# Shaping a nanobody against a putative protease/amidase

Our target is a putative intracellular protease/amidase from Pseudonocardiaceae, possibly a single domain of the full protein.

Target sequence: MTNVLLVLTSAASLGGRPTGVWLEEFTVPLHAFHAAGFTVDVASVLGGTPPIDPASGSGGPTDTLALAEVDPKAYDAVFLVGGHGAMADFPDNPDLTQVLRNTPVVAAVCHGSAGLLNVPELVSGKVVTVFSDSEETAAGADAIIPFSLARKMVELGANVEAGDPFTSSVRQDGKLFTGQNPQSSGALADLVVRELR

The binder is a nanobody, and both chains are numbered sequentially, without any antibody convention.

Starting nanobody: DVQLVESGGGVVQPGGSLRLSCVASGYSVKNAWIGWYRQAPGKEREKVAHIDPKGNTKYADSAKGRFTISRDESKNTVYLQMNSLRPEDTAAYYCRAANARDMRGYWGQGTLVTVSS

Predicted complex (target, then binder):
Amino acid sequence: MTNVLLVLTSAASLGGRPTGVWLEEFTVPLHAFHAAGFTVDVASVLGGTPPIDPASGSGGPTDTLALAEVDPKAYDAVFLVGGHGAMADFPDNPDLTQVLRNTPVVAAVCHGSAGLLNVPELVSGKVVTVFSDSEETAAGADAIIPFSLARKMVELGANVEAGDPFTSSVRQDGKLFTGQNPQSSGALADLVVRELR
Amino acid sequence: DVQLVESGGGVVQPGGSLRLSCVASGYSVKNAWIGWYRQAPGKEREKVAHIDPKGNTKYADSAKGRFTISRDESKNTVYLQMNSLRPEDTAAYYCRAANARDMRGYWGQGTLVTVSS
């Protein structure tokens, strides 16, 4: 029985801008993992109902586990869901660190890759893709983000690759799976499904 | 409702020039990512050039030195100046805009360029 953890931000704003989970990056992987017959648990940093970025839609889960309550050894894969809020509450997160270090397959899409900063050895020397600086500028986020994801990954020794803005772009390097943007959610989830079969 | 309308295509002899225009409505080309793509019959669509929000440009190897992308914010328009055209440049040309707010890409309907003797 394959068991996957989806991890969502609980941050409703970044730099004064309303934000939260980017809905597509949750719903598309959830459906792909369920279609594959996987058991899926959903956590957010604080638990309960996570905020949804209003530009991405409405809905989303209404009752999530708090990361602090998750058994970090219970999962075959962890999938870090994006939305700009993840830049606020995924870095420097001991609960997320425990999950990442104890889970054999790690995936992150968009700003969910900010969670990978917790475990530098996970990305060092690896080929990854993250939400690009071009996409941050196109999204009008240059003034509100606390750091560039791409630059941070390079500083940790990753080989960062990027496709055109808002075009599906995914990378797999061993057991690390990364997707650049919301458009990458399906392709990324499909790679994880293939790995776990 | 973002719309992109390409124009300026046509029939031209090898060595000739054309300027394509991409006029945007419901979307500002200022501080935007805009690319020109082309698709020849039976081939995959490929990027030929883009201009990023800061005004930096990048070109496919097949276009370098011959094509120039530029924008005119006052007309809400992005151009592709195509010089020294070759028969292999024959394709439908499309512009694509990356919309920052909804994180989506939008396509025009295309304009046909034919390079033939």

The site on the target combines a stretch from Ser134 to Ala141, a loop from Asp164 to Thr167, and a largely hydrophobic patch of Trp22, Cys110, Phe131, Phe166 and Pro182. At the outset, the nanobody's CDR3 reaches Ala138, Ala139, the loop and the patch, while CDR2 meets Thr137. Framework residues and CDR1 gather around Asp164.

All structures and mutation effects here are inferred from computer prediction, not measured. We make each variant from the best design so far, the incumbent, and compare the two.

## D102N

We begin in CDR3 with D102N, which is predicted to bind more weakly. The binder's Asp102 only grazes target Trp22, yet with asparagine the model cannot place the nanobody reliably. The two side chains are similar in shape, so the charge may matter, though the contacts don't show why. We keep the starting design.

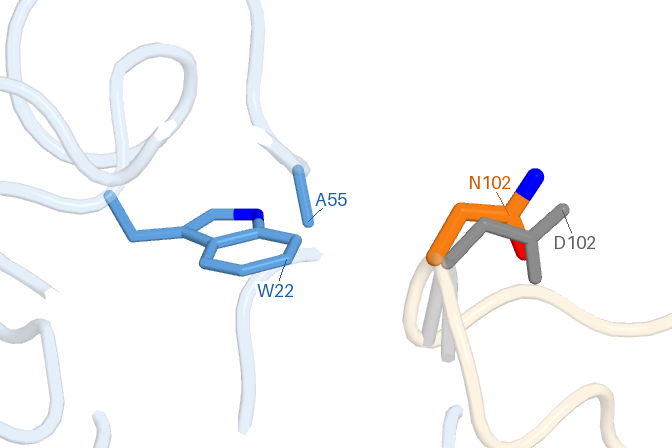
D102N near target Trp22 and Ala55, with the old side chain gray, the new one orange and target residues blue. The close-ups each come from a single predicted structure, whose polar contacts are dashed; the discussion ignores those that don't recur across predictions.

## N99D

With N99D, also in CDR3, the modelled interaction gets much stronger. Asn99 brushes target Phe166, and aspartate adds only light contact with Ala138 and Ala139. But look next door: the binder's Ala100 gains a backbone-to-backbone hydrogen bond with Ala138. Perhaps aspartate holds the loop in a shape that allows this pairing. This variant becomes the incumbent.

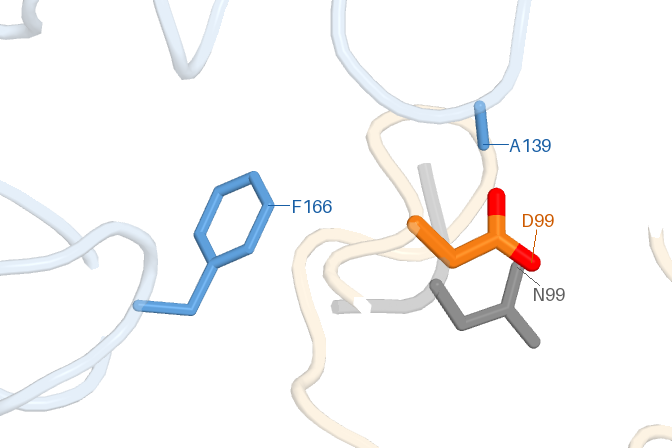
N99D beside target Ala139 and Phe166.

## S28Y + D99S

S28Y + D99S is a much poorer predicted binder. Ser28, in CDR1, just reaches target Ala139, and Asp99 is the residue we have just introduced. After the change, no dependable binding mode emerges. The bulky tyrosine, the missing carboxylate or both could be responsible, and we keep neither mutation.

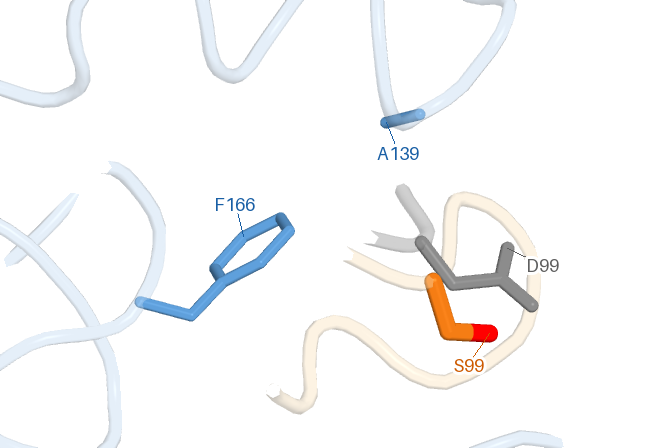
D99S with target Ala139 and Phe166.

## M103I

Next comes M103I in CDR3, and predicted binding drops sharply. In the incumbent, Met103 nestles among target Trp22, Cys110, Phe131, Phe166 and Pro182, while its backbone hydrogen-bonds to Gln183. With isoleucine, the complex becomes uncertain. Both residues are hydrophobic, so shape is the likely issue: methionine is long and flexible, whereas isoleucine branches close to the backbone. Methionine stays.

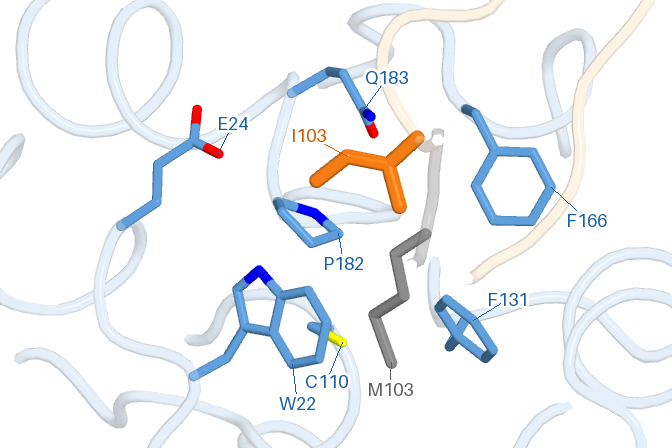
M103I among target Trp22, Cys110, Phe131, Phe166 and Pro182.

## N31G

N31G, in CDR1, weakens the modelled interaction. Asn31 skims target Thr137, Ala138 and Ala139, and glycine makes no lasting contact. The effects spread into CDR3. Ala100 gains contact with Ala139 but loses its hydrogen bond to Ala138, Ala98 leaves Pro165, and Met103 leaves Cys110. Asn31 may therefore help seat the neighboring loop, and we retain it.

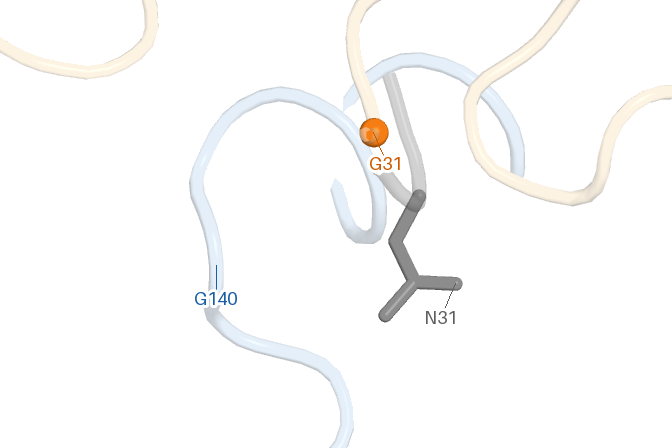
N31G near target Gly140.

## M103F + R104F

The CDR3 pair M103F + R104F is predicted to bind far more weakly. It replaces the methionine in the hydrophobic patch and an arginine that lightly touches target Phe166 and Gln183, and the model finds no convincing placement. An aromatic patch might seem to invite more rings, but these may be too broad and rigid. We cannot separate their effects, and the incumbent stands.

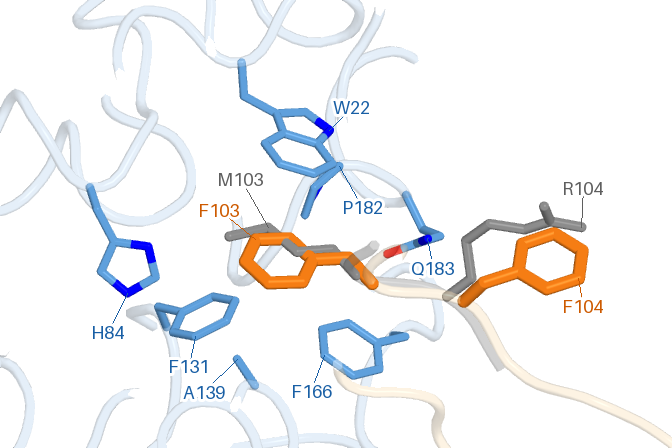
M103F + R104F with target Trp22, Phe131, Phe166, Pro182 and Gln183.

## D99T

Back at CDR3 position 99, D99T makes a much poorer predicted binder. The faint contacts with target Ala138, Ala139 and Phe166 give way to an unsettled complex. Aspartate now outperforms both asparagine and threonine in direct comparisons, which suggests that its carboxylate matters. No salt bridge to the target explains this, so the effect may be indirect. We keep Asp99.

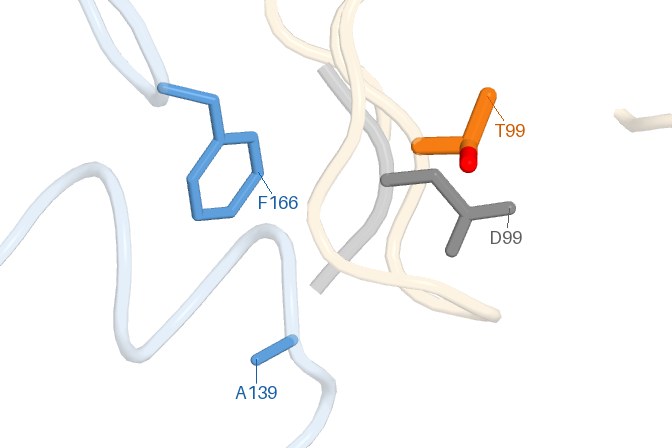
D99T next to target Ala139 and Phe166.

## Y27F + M103Q

For Y27F + M103Q, the modelled interaction is much weaker. In CDR1, Tyr27 rests against target Ala139, a contact that phenylalanine does not sustain, although the binder's Ala100 picks it up.

In CDR3, Gln103 preserves the backbone bond to Gln183 and still meets Trp22, Phe131 and Phe166, but it loses Cys110 and Pro182. A polar amide plausibly suits this patch less well than methionine's sulfur and methyl group. Either mutation could contribute, and both are dropped.

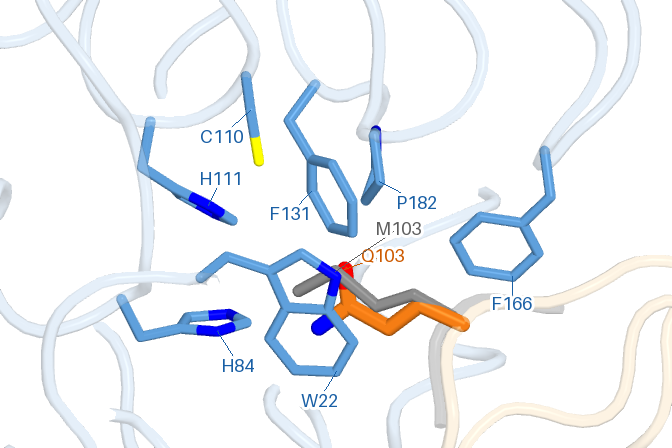
M103Q amid target Trp22, Cys110, Phe131, Phe166 and Pro182.

## P53V

Moving to CDR2, P53V is predicted to bind much more weakly. Valine lies against target Thr137 just as proline does, so the visible cost is elsewhere. As with N31G, Ala100 gains Ala139 but loses its hydrogen bond to Ala138, while the Ala98 contact with Pro165 and the Met103 contact with Cys110 disappear. The branched side chain may nudge the whole nanobody out of position. The incumbent is unchanged.

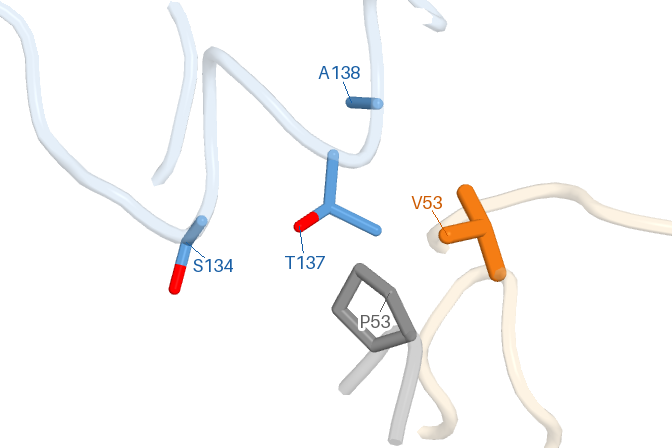
P53V facing target Ser134, Thr137 and Ala138.

## A32G + K54D

With A32G + K54D, we get a better predicted binder. Position 32, in CDR1, grazes target Ala139 both before and after. Position 54, in CDR2, has no consistent target contact either way. The contacts thus leave the gain unexplained. Glycine frees the backbone, and aspartate may be more welcome than lysine in the overall charge balance, but neither idea is tested alone. Both mutations enter the incumbent.

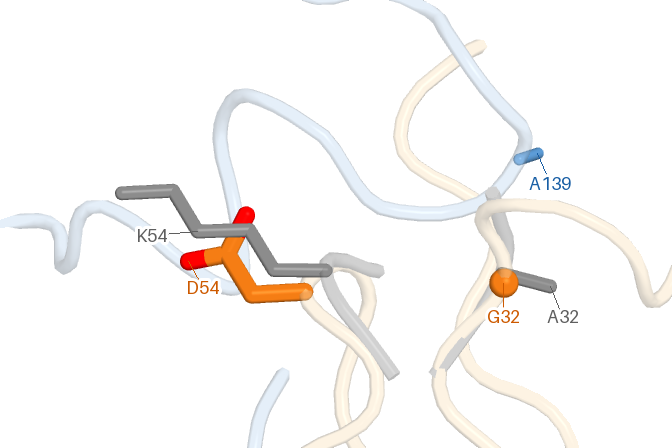
A32G + K54D, shown with target Ala139.

## A100F

A100F, in CDR3, greatly weakens predicted binding. Ala100 sits against target Ala138 and pairs with its backbone. Phenylalanine spreads across Glu135, Ala138, Ala139, Pro165 and Phe166, and the binder's Pro53 also reaches Ala138, but the backbone hydrogen bond is gone. So more contact need not mean a better interface. A small side chain probably lets the two backbones approach closely, and we keep alanine.

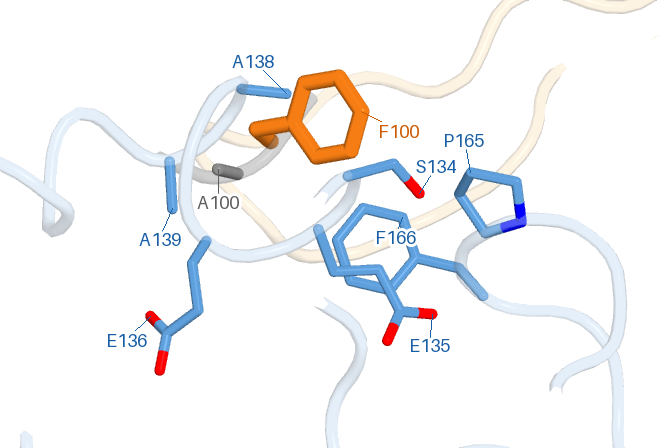
A100F surrounded by target Glu135, Ala138, Ala139, Pro165 and Phe166.

## G32I + D102L

The modelled interaction also gets far weaker with G32I + D102L. In CDR1, Ile32 loses glycine's light touch on target Ala139. In CDR3, Leu102 brushes Trp22, as aspartate does, and now Ala55 too, without settling against either. Ala100 gains Ala139, while Ala98 loses Pro165. Crowding at 32 is one possibility, and losing the charge at 102 would echo D102N. Neither mutation goes forward.

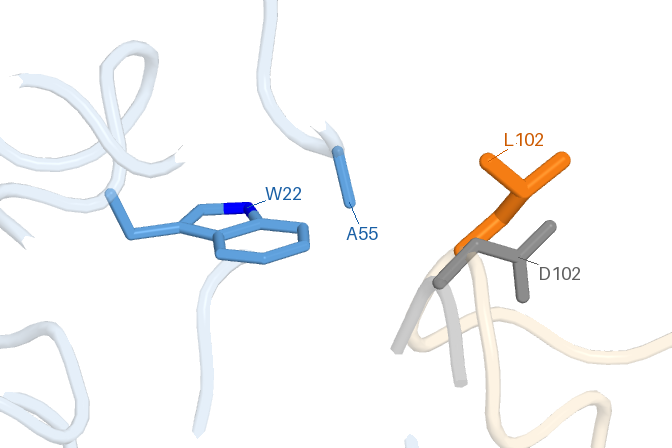
D102L near target Trp22 and Ala55.

## R96K + A98S

R96K + A98S looks like a conservative change to CDR3, yet it is predicted to bind much more weakly. Lysine keeps arginine's hydrogen bonds to target Thr167 and to the backbone of Pro165 and Phe166. Serine keeps alanine's contact with Phe166 but loses Pro165. A hydroxyl may fit poorly against those nonpolar rings, or lysine may make the same bonds less well than arginine's broad guanidinium group. We stay with the incumbent.

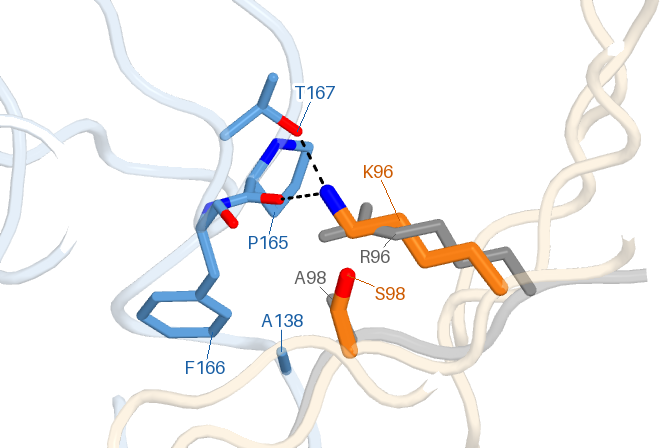
R96K + A98S alongside target Pro165, Phe166 and Thr167.

## N31T + P53Y

N31T + P53Y gives a much poorer predicted binder. In CDR1, threonine loses Asn31's light contacts with the target from Thr137 to Gly140. In CDR2, tyrosine meets Ala138 where proline meets Thr137. Ala100 gains Phe166 but again gives up its hydrogen bond to Ala138. Earlier single mutations at both 31 and 53 break that bond, so either could be responsible here. Both are set aside.

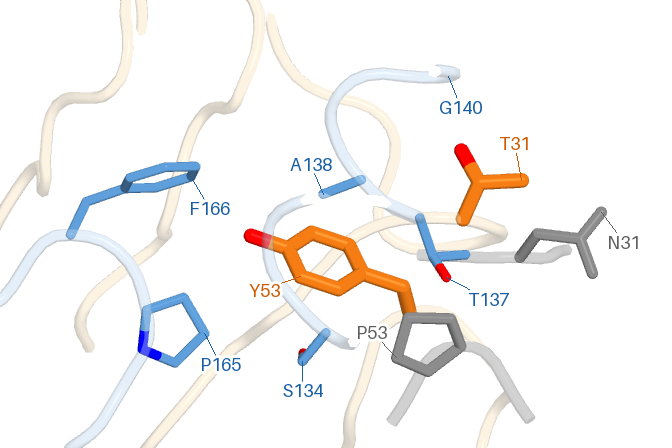
N31T + P53Y with target Thr137, Ala138 and Gly140.

## P53A + N56S

The CDR2 pair P53A + N56S is predicted to bind more tightly. Alanine maintains the contact with target Thr137, and position 56 has no regular target contact as either asparagine or serine. The new feature is a hydrogen bond from the binder's Asp52 to target Ser134. A small residue at 53 may let the loop settle closer than proline, valine or tyrosine allows, though serine could share the credit. This variant becomes the incumbent.

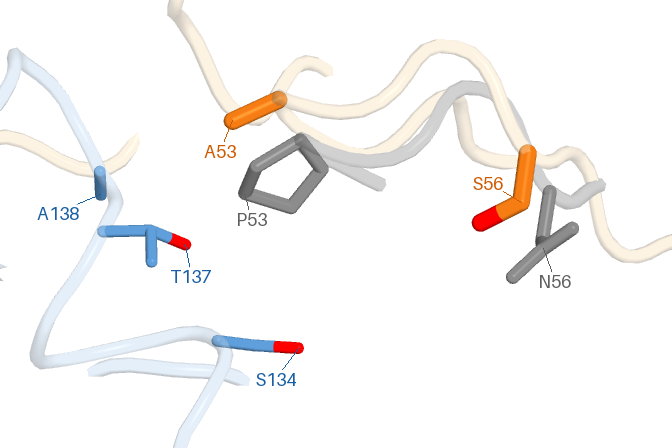
P53A + N56S near target Ser134, Thr137 and Ala138.

## What this target wants

That last incumbent is our best design, carrying A32G + P53A + K54D + N56S + N99D. It is a far better predicted binder than the start, and its interface is modelled with confidence.

Final nanobody: DVQLVESGGGVVQPGGSLRLSCVASGYSVKNGWIGWYRQAPGKEREKVAHIDADGSTKYADSAKGRFTISRDESKNTVYLQMNSLRPEDTAAYYCRAADARDMRGYWGQGTLVTVSS

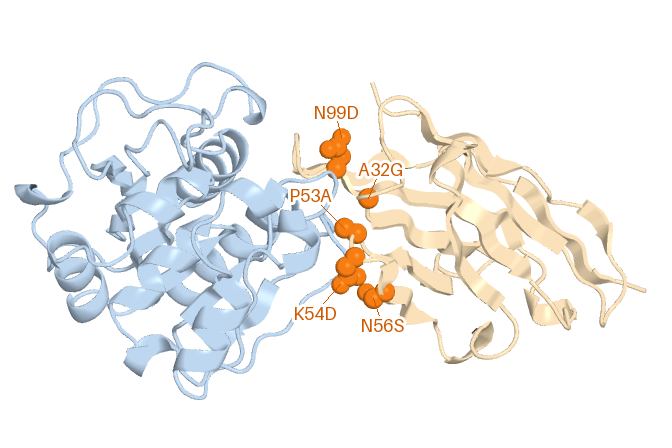
The final complex, with the target pale blue, the binder pale orange and side chains that differ from the start as orange spheres.

The predictions favor a flexible, unbranched hydrophobic side chain at binder position 103, where methionine fits the patch around target Trp22, Phe131 and Phe166. Along the target's 164–167 loop, they favor keeping Arg96 for hydrogen bonds and Ala98 for a close nonpolar fit. The binder's Trp33, Tyr37 and Lys47 meet Asp164 through packing, a hydrogen bond and a salt bridge, although no variant tests them.

Against the target's 134–139 stretch, the predictions favor small side chains and close backbone contact. In the final model, binder Ala53 lies on Thr137, Asp52 bonds to Ser134, and Arg101 rests on Ala139. The backbones of Ala100 and Asn31 pair with those of Ala138 and Ala139, respectively. Aspartate is preferred at binder positions 99 and 102, even though both make only slight contact.

Finally, the predictions argue against branching at 53 or 103, a bulky ring at 100, and removing the charge at 99 or 102. They also caution against trading the backbone hydrogen bond to target Ala138 for extra side-chain contact.